# Mutating a minibinder against a bacterial transcriptional regulator

The target, a transcriptional regulatory protein from Gammaproteobacteria: MFKIPVLIIEDIKEMSSLLSEHISGLYPYEIVGIAPTIADARMMINHLKPSLLILDNFLPDGTGLDLIKSLRAKDNPIDVIFVTAANDSKTAVTAVRYGAFDYLLKPFSLEQITDSLERYFEFNRSVHIEKGENINQSFVKRIYNTHLNPDNITKRPKGIDSITLQRVIDSFEKGKSYTACQISEKTAISRTTARRYLEYATNIGQLNADIEHGRVGRPQRIFSRIYNKQKDNKEL

The starting design, a 73-residue minibinder: SFEEDLKQILKDNENLSPKQAEGFLRNLVKRFGPQIDDPEDRKEFKKILRRFVKKYAKDDPKVYKRLMKVIDQ

The two are predicted to dock like this:
Amino acid sequence: MFKIPVLIIEDIKEMSSLLSEHISGLYPYEIVGIAPTIADARMMINHLKPSLLILDNFLPDGTGLDLIKSLRAKDNPIDVIFVTAANDSKTAVTAVRYGAFDYLLKPFSLEQITDSLERYFEFNRSVHIEKGENINQSFVKRIYNTHLNPDNITKRPKGIDSITLQRVIDSFEKGKSYTACQISEKTAISRTTARRYLEYATNIGQLNADIEHGRVGRPQRIFSRIYNKQKDNKEL
Amino acid sequence: SFEEDLKQILKDNENLSPKQAEGFLRNLVKRFGPQIDDPEDRKEFKKILRRFVKKYAKDDPKVYKRLMKVIDQ
């Protein structure tokens, strides 16, 4: 199952515990560790190889900004979301120039970090190149739109979020079909919610829907994942 | 050394909830463990993890059993 490994770099235990609890509840995120210092963060980056850092700027042994600078100096492209009390324009601009994905000012709500992580998920998906896929201008534009327009995530229907949608789609095994009840059980979301996501995913061409006629009971709507839909056109 | 690094990582994460500790230990086995080439060092790696679980879950046999399963796979 697809997972995004996250390292939390925060010296205040109440904050790091809160972030860890919240983020670990968000598919497809997992917390690989908590580092209370920059020294420990460097060690954990080396051993645990996170894809994303949740990084406070003010740490006992230095700043998060200095950490990202040193990572970039070694050509480490690891993604960073700053979570910090530093509110001056110079710090924020410098963070952007060193390639921070987002910059969240304390105090912030759990909704704000969730929104940042939803945007990061879309970004992470957009930069993930499938085997044999070439880069084109549409790909580049998608990366820029995801990164530069974080507040413009309004094209999806109300009540459909991208993280839950991907969790539903990823629950499909190749060549297998599932009812809404089965997807509800596999994903631990309600049957009503699963049905909404399945219908949306079908409407946008990610799933096929059909009717399975049982020998006993009512016909059931059954769903299967569509594979290689766009790639078949490339060879013609 | 890997021992010093591992002990520090465990110390930094000793206050996780049991659910978070399960995920944390699973990631140590999955991500840190494969970096260790020497068979004796791999034994020491597992020994350090078991010692941590004994200390972490000394008052909760159910958590102890669950976390030991993660380490021993």
């Amino acid at each position: 199952m697809f997972k995004i490994p996250v390292l939390i770099i925060e010296d205040i235990k109440e904050m790091s515990s809160l972030l860890s609890e919240h983020i670990s509840g968000l598919y497809p995120y997992e917390i690989v560790g908590i580092a209370p210092t920059i020294a420990d963060a460097r060690m954990m980056i080396n051993h645990l190889k996170p894809s994303l850092l949740i990084l406070d700027n003010f740490l006992p042994d230095g700043t998060g900004l200095d950490l990202i600078k040193s990572l970039r100096a070694k050509d480490n492209p690891i993604d960073v979301i700053f979570v910090t009390a530093a509110n001056d324009s110079k710090t924020a601009v410098t963070a952007v120039r060193y390639g921070a994905f987002d910059y969240l000012l304390k105090p912030f709500s759990l909704e704000q970090i969730t929104d940042s992580l939803e945007r990061y998920f879309e970004f992470n998906r957009s930069v993930h190149i499938e085997k044999g896929e070439n880069i084109n201008q549409s790909f580049v534009k998608r990366i820029y739109n995801t990164h530069l327009n974080p507040d413009n995530i309004t094209k999806r229907p109300k009540g459909i979020d991208s993280i839950t949608l991907q969790r539903v789609i990823d629950s499909f095994e190749k060549g297998k079909s599932y009812t809404a009840c089965q997807i509800s059980e596999k994903t631990a979301i309600s049957r009503t919610t699963a049905r909404r996501y399945l219908e949306y995913a079908t409407n946008i061409g990610q799933l096929n829907a059909d009717i399975e006629h049982g020998r006993v009971g009512r016909p059931q709507r059954i769903f299967s994942r569509i594979y290689n839909k766009q790639k078949d056109n490339k060879e013609l | 050394s890997f021992e010093e690094d591992l002990k520090q990582i465990l110390k930094d994460n000793e206050n996780l909830s049991p659910k978070q500790a399960e995920g944390f230990l699973r990631n140590l086995v999955k991500r840190f463990g494969p970096q260790i080439d020497d068979p004796e060092d791999r034994k020491e790696f597992k020994k350090i993890l078991r010692r941590f679980v004994k200390k972490y879950a000394k008052d909760d046999p159910k958590v102890y059993k669950r976390l030991m399963k993660v380490i021993d796979q």

The site spans two target helices and the neighboring strands and loops. The binder's first helix lies against target P36, D40, M43, M44 and H47. Its second helix reaches target S20, the strand around E30, and H47 to K49.

All structures and binding outcomes here are predicted by a computer model, not measured. Each step mutates two binder residues in the incumbent, the best design so far.

## Step 1: I9→M and N27→A

Binder I9 packs against target M43 and M44, while binder N27 hydrogen-bonds to target E30 and touches V32.

The variant scores far below the incumbent. Methionine reaches further, adding target H47 and L48, but alanine cannot keep the hydrogen bond, and binder R31 loses its salt bridge to target E30. The lost polar contacts may outweigh the extra packing.

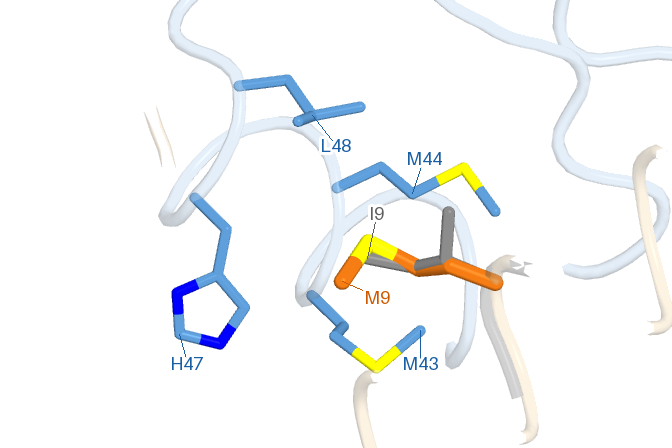
I9→M beside target M43, M44, H47 and L48, with the old side chain gray, the new one orange and target residues blue. Throughout, dashed lines are the polar contacts of just the one model drawn; the text goes by what most predictions agree on, which may be fewer bonds.

## Step 2: F24→L and N27→H

Binder F24 grazes target V32 and G33, and N27 holds its hydrogen bond to target E30.

This pair lands far below the incumbent. The model cannot place the binder confidently, so there are no contacts to show which mutation is responsible.

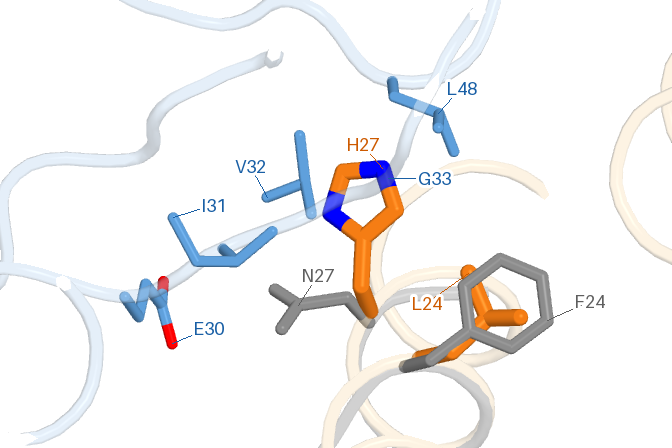
N27→H and F24→L overlaid on the earlier pose, near target E30, V32 and G33.

## Step 3: D5→H and Q8→N

Binder D5 rests on target M43 and hydrogen-bonds to H47. Binder Q8 lies against target D40 and M43.

The design scores far below the incumbent, without a reliable binding pose. Histidine may be a poor substitute for the carboxylate that pairs with target H47, though the shorter side chain at position 8 could also matter.

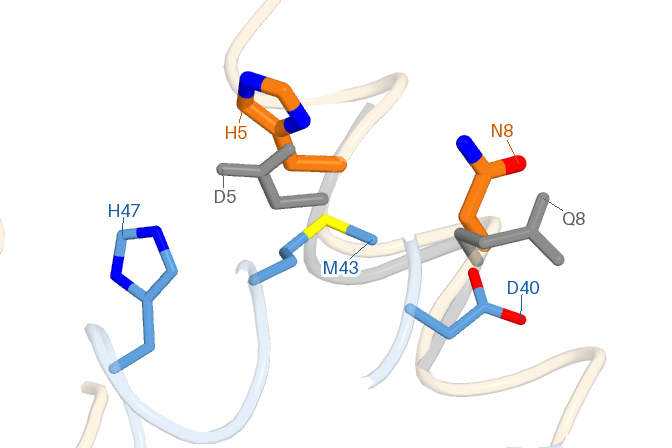
D5→H and Q8→N with target D40, M43 and H47.

## Step 4: D12→E and F24→Y

Binder D12 packs on target P36 and M44, close to the like charge of target D40. Binder F24 sits lightly on the target's strand.

The result falls far below the incumbent, and the binder's placement is uncertain. Glutamate retains the negative charge and tyrosine adds a hydroxyl to accommodate, so either could be unwelcome.

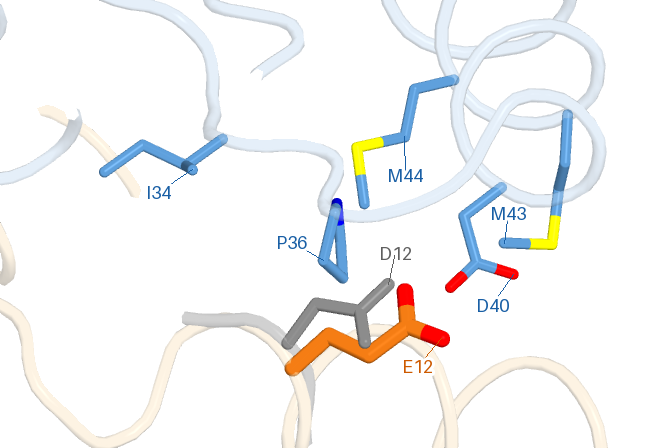
D12→E overlaid on the earlier pose, near target P36, D40 and M44.

## Step 5: N13→R and L28→F

Binder N13 packs against target I34 and hydrogen-bonds to its backbone. Binder L28 only brushes target L48.

The variant scores far below the incumbent, with no dependable pose. Both replacements are bulkier and may crowd the interface, and arginine probably cannot reproduce asparagine's short reach to the backbone.

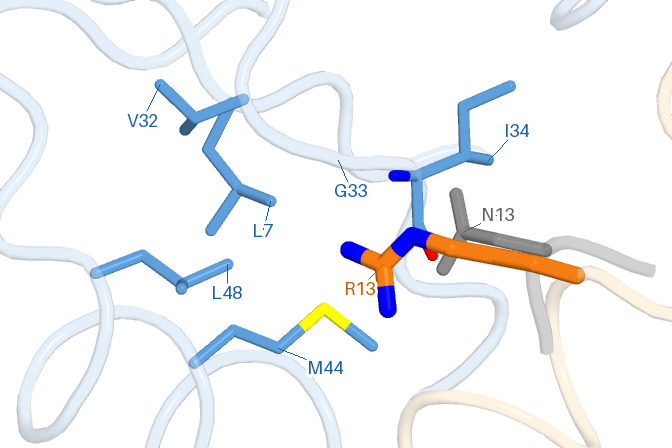
N13→R overlaid on the earlier pose, near target G33, I34 and M44.

## Step 6: I9→L and Q20→I

Binder I9 sits on target M43 and M44, and binder Q20 hydrogen-bonds to target S20.

The pair scores about level with the incumbent, which stays. Leucine keeps both methionine contacts. Isoleucine trades the hydrogen bond for packing on target S20, E21, S24 and I31, while binder R31 loses its salt bridge. Gains and losses may cancel.

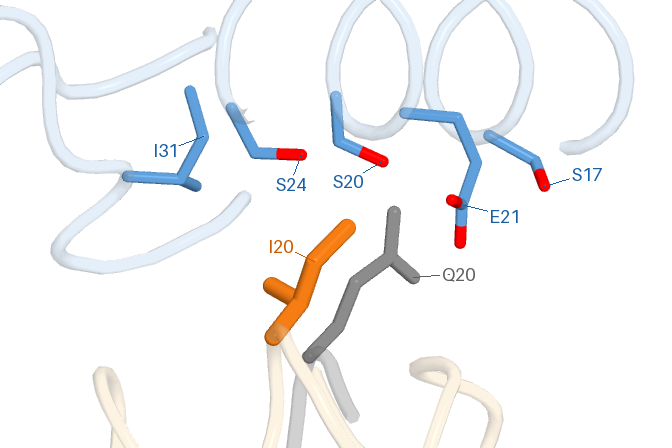
Q20→I among target S20, E21, S24 and I31.

## Step 7: D12→K and N27→H

Binder D12 faces the like charge of target D40, and binder N27 bonds to target E30.

This variant scores below the incumbent. Lysine forms a salt bridge with target D40, and histidine bonds to the backbone of target L48. However, binder positions 27 and 31 both lose their links to target E30, which may cost more than the new bonds return.

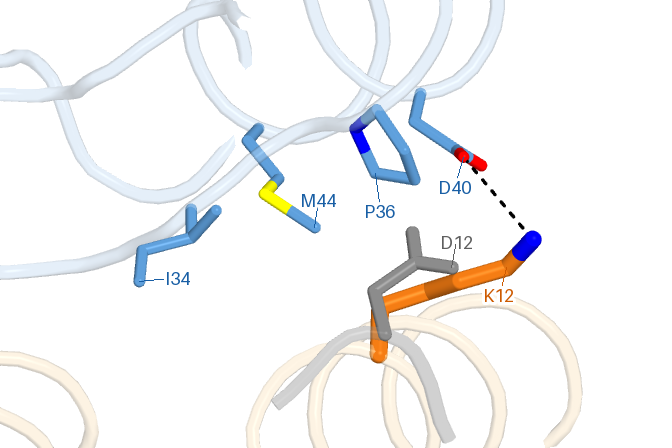
D12→K beside target P36, D40 and M44.

## Step 8: R31→Y and F32→W

Binder R31 packs on target P5, V32 and L48, pairs with E30, and hydrogen-bonds to the backbone of L48 and K49. Binder F32 rests against target H47.

The design drops far below the incumbent and has no convincing pose. Tyrosine is unlikely to replace arginine's several hydrogen bonds, and tryptophan may be too large for its spot.

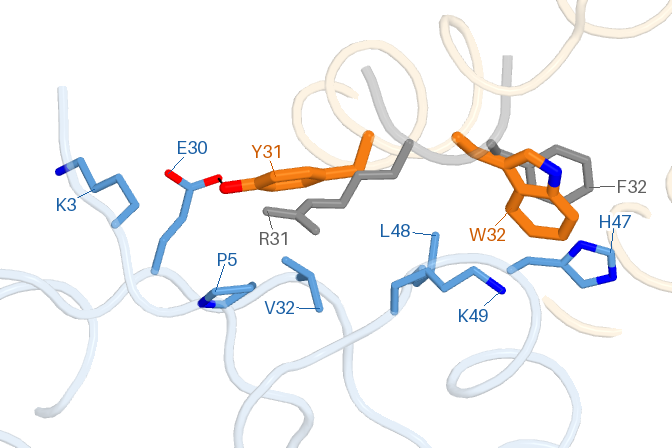
R31→Y and F32→W near target E30, H47, L48 and K49.

## Step 9: L28→M and Q35→H

Binder L28 makes slight contact with target L48. Binder Q35 hydrogen-bonds to target H47, including its backbone.

The outcome is below the incumbent. Methionine packs more fully on target L48, but the new histidine only skims target H47 and K49. The missing hydrogen bonds are a plausible cause.

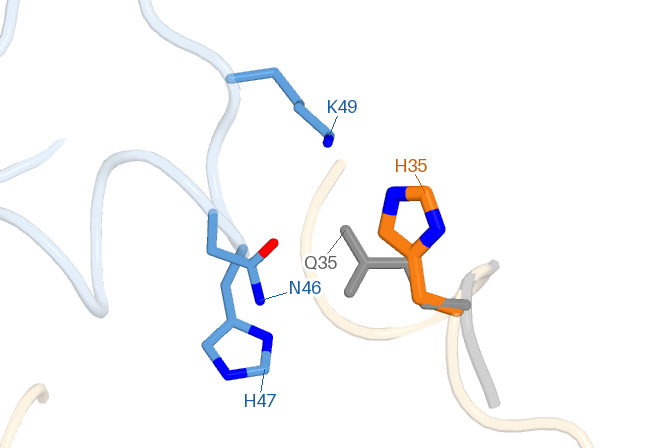
Q35→H near target N46, H47 and K49.

## Step 10: F32→M and Q35→E

Binder F32 and Q35 both meet target H47, one by packing and the other by hydrogen bonds.

This pair scores above the incumbent and replaces it, so both mutations carry forward. Methionine still packs on target H47, and glutamate keeps one hydrogen bond to it. The contacts alone do not explain the gain. A flexible methionine may fit better, or a carboxylate may suit the histidine and the nearby target K49.

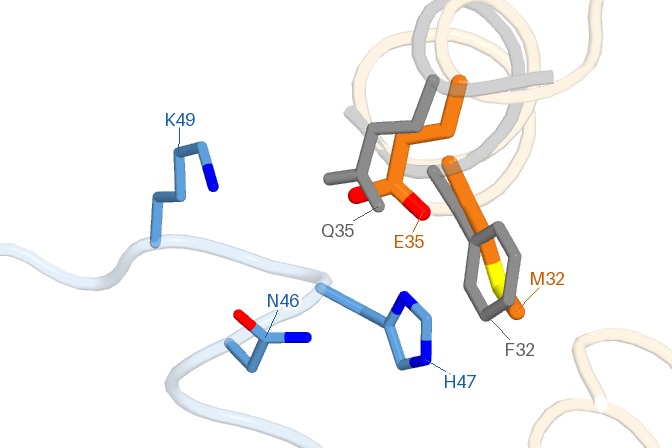
Q35→E and F32→M beside target N46, H47 and K49.

## Step 11: L16→K and F24→Q

Binder L16, in a loop, lightly touches target S20 and I34. Binder F24 now packs on target G33.

The variant scores far below the incumbent, and the model finds no trustworthy pose. Two hydrophobic side chains become polar, which may disturb the binder's own packing as well as its fit against the strand.

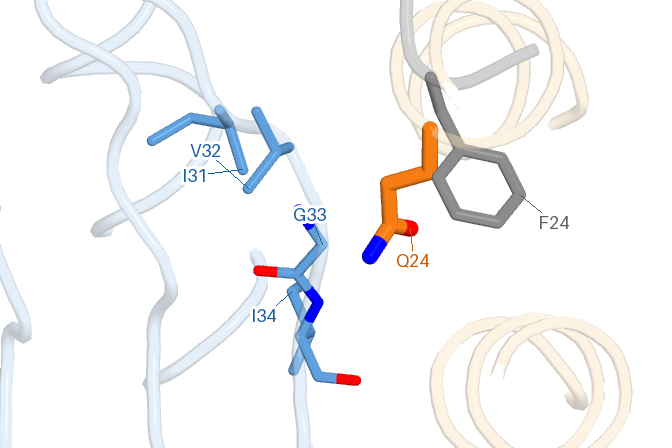
F24→Q overlaid on the earlier pose, near target I31, V32, G33 and I34.

## Step 12: D12→N and Q20→A

Binder D12 still lies near target D40. Binder Q20 hydrogen-bonds to target S20 and also touches E21.

The design scores above the incumbent and takes its place with both mutations. Neutral asparagine hydrogen-bonds to target D40, presumably relieving the repulsion. Alanine makes little contact but may let the helix settle closer: binder F24 gains a backbone-to-backbone hydrogen bond with target I31, L16 packs on target I34, and K19 on target S24. Binder R31's salt bridge disappears here too, so it seems dispensable.

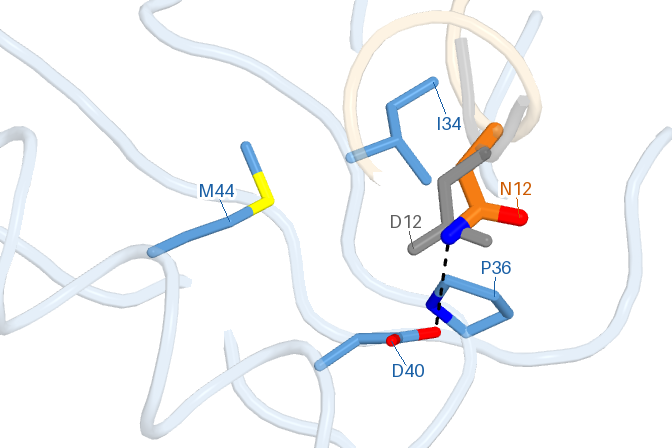
D12→N beside target I34, P36 and D40.

## Step 13: L16→A and A20→L

Binder L16 packs on target I34, while binder A20 just grazes target S20, S24 and I31.

The pair comes in below the incumbent. The new leucine packs on target S20, E21 and I31, but position 16 loses steady contact, and binder N13 stops packing on target G33 and I34. The weakened packing around that target residue pair may explain the decline.

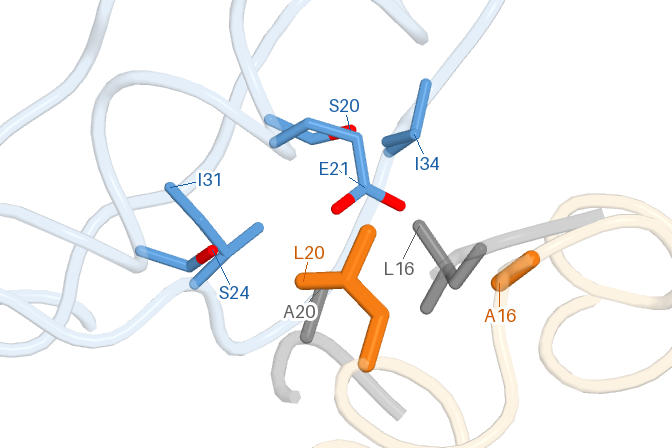
A20→L and L16→A with target S20, E21, I31 and I34.

## Step 14: G23→F and E35→L

Binder G23 makes faint contact with target E30 and I31. Binder E35 packs on target H47 and hydrogen-bonds to it.

The variant scores far below the incumbent. Phenylalanine adds packing on target S24 and E30, but leucine hardly reaches target H47. As in step 9, losing the hydrogen bond at position 35 is a likely cost, although the added bulk could contribute.

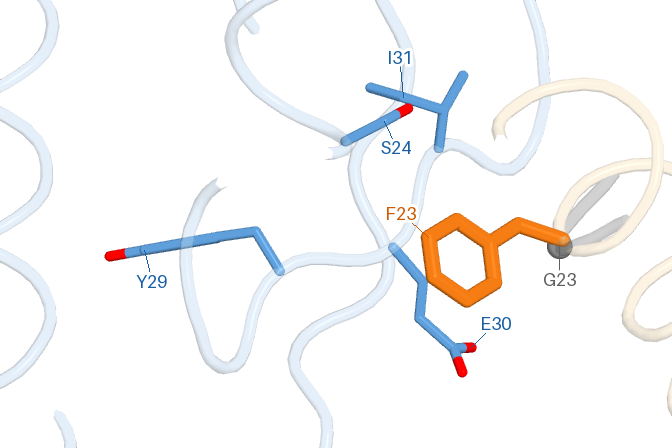
G23→F beside target S24, E30 and I31.

## Step 15: Q8→F and F24→L

Binder Q8 packs on target M43. Binder F24 rests on target G33 and shares a backbone hydrogen bond with I31.

This design scores below the incumbent. Phenylalanine at position 8 finds no new partner. Leucine keeps the backbone bond but shifts onto target V32, and binder E35 stops packing on target H47. These small changes offer no clear explanation.

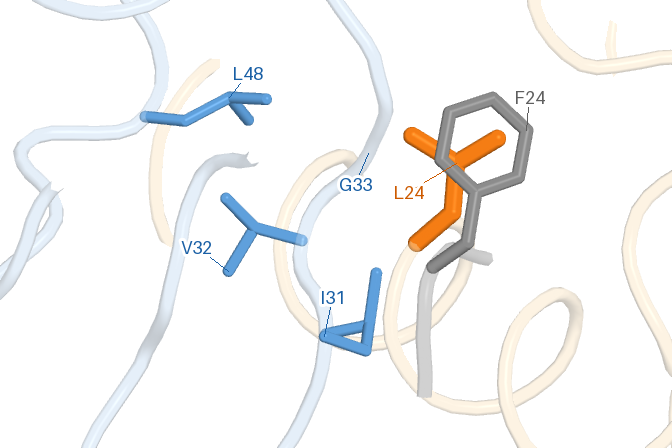
F24→L beside target I31, V32 and G33.

## The final design

The best design comes from step 12: SFEEDLKQILKNNENLSPKAAEGFLRNLVKRMGPEIDDPEDRKEFKKILRRFVKKYAKDDPKVYKRLMKVIDQ

It carries D12→N, Q20→A, F32→M and Q35→E, scores far above the start, and has a confidently predicted interface. The mutations arrived in pairs, so none can be credited alone.

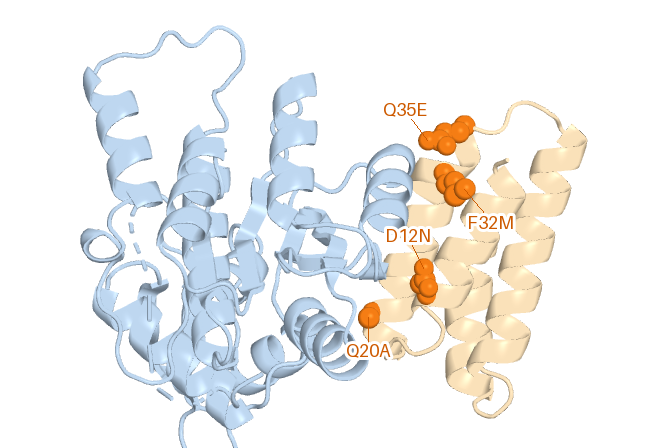
The final complex, with the target pale blue, the binder pale orange and the side chains that differ from the start as orange spheres.

## What this target wants

The predictions favor surrounding target H47 with hydrogen-bonding carboxylates at binder positions 5 and 35 and a methionine at 32. They favor an aliphatic residue at binder position 9 against target M43 and M44, and a neutral amide at 12 facing target D40.

Along the target's strand, the favored binder has N13 bonding to the backbone of I34, leucine at 16, a small residue at 20 and phenylalanine at 24. Binder N27 and R26 engage target E30, while binder R31 holds the backbone of target L48 and K49.

With the caveat that every mutation had a partner, the predictions argue against a negative charge facing target D40, polar replacements for binder L16 and F24, and extra bulk at the expense of hydrogen bonds to target E30, I34 or H47.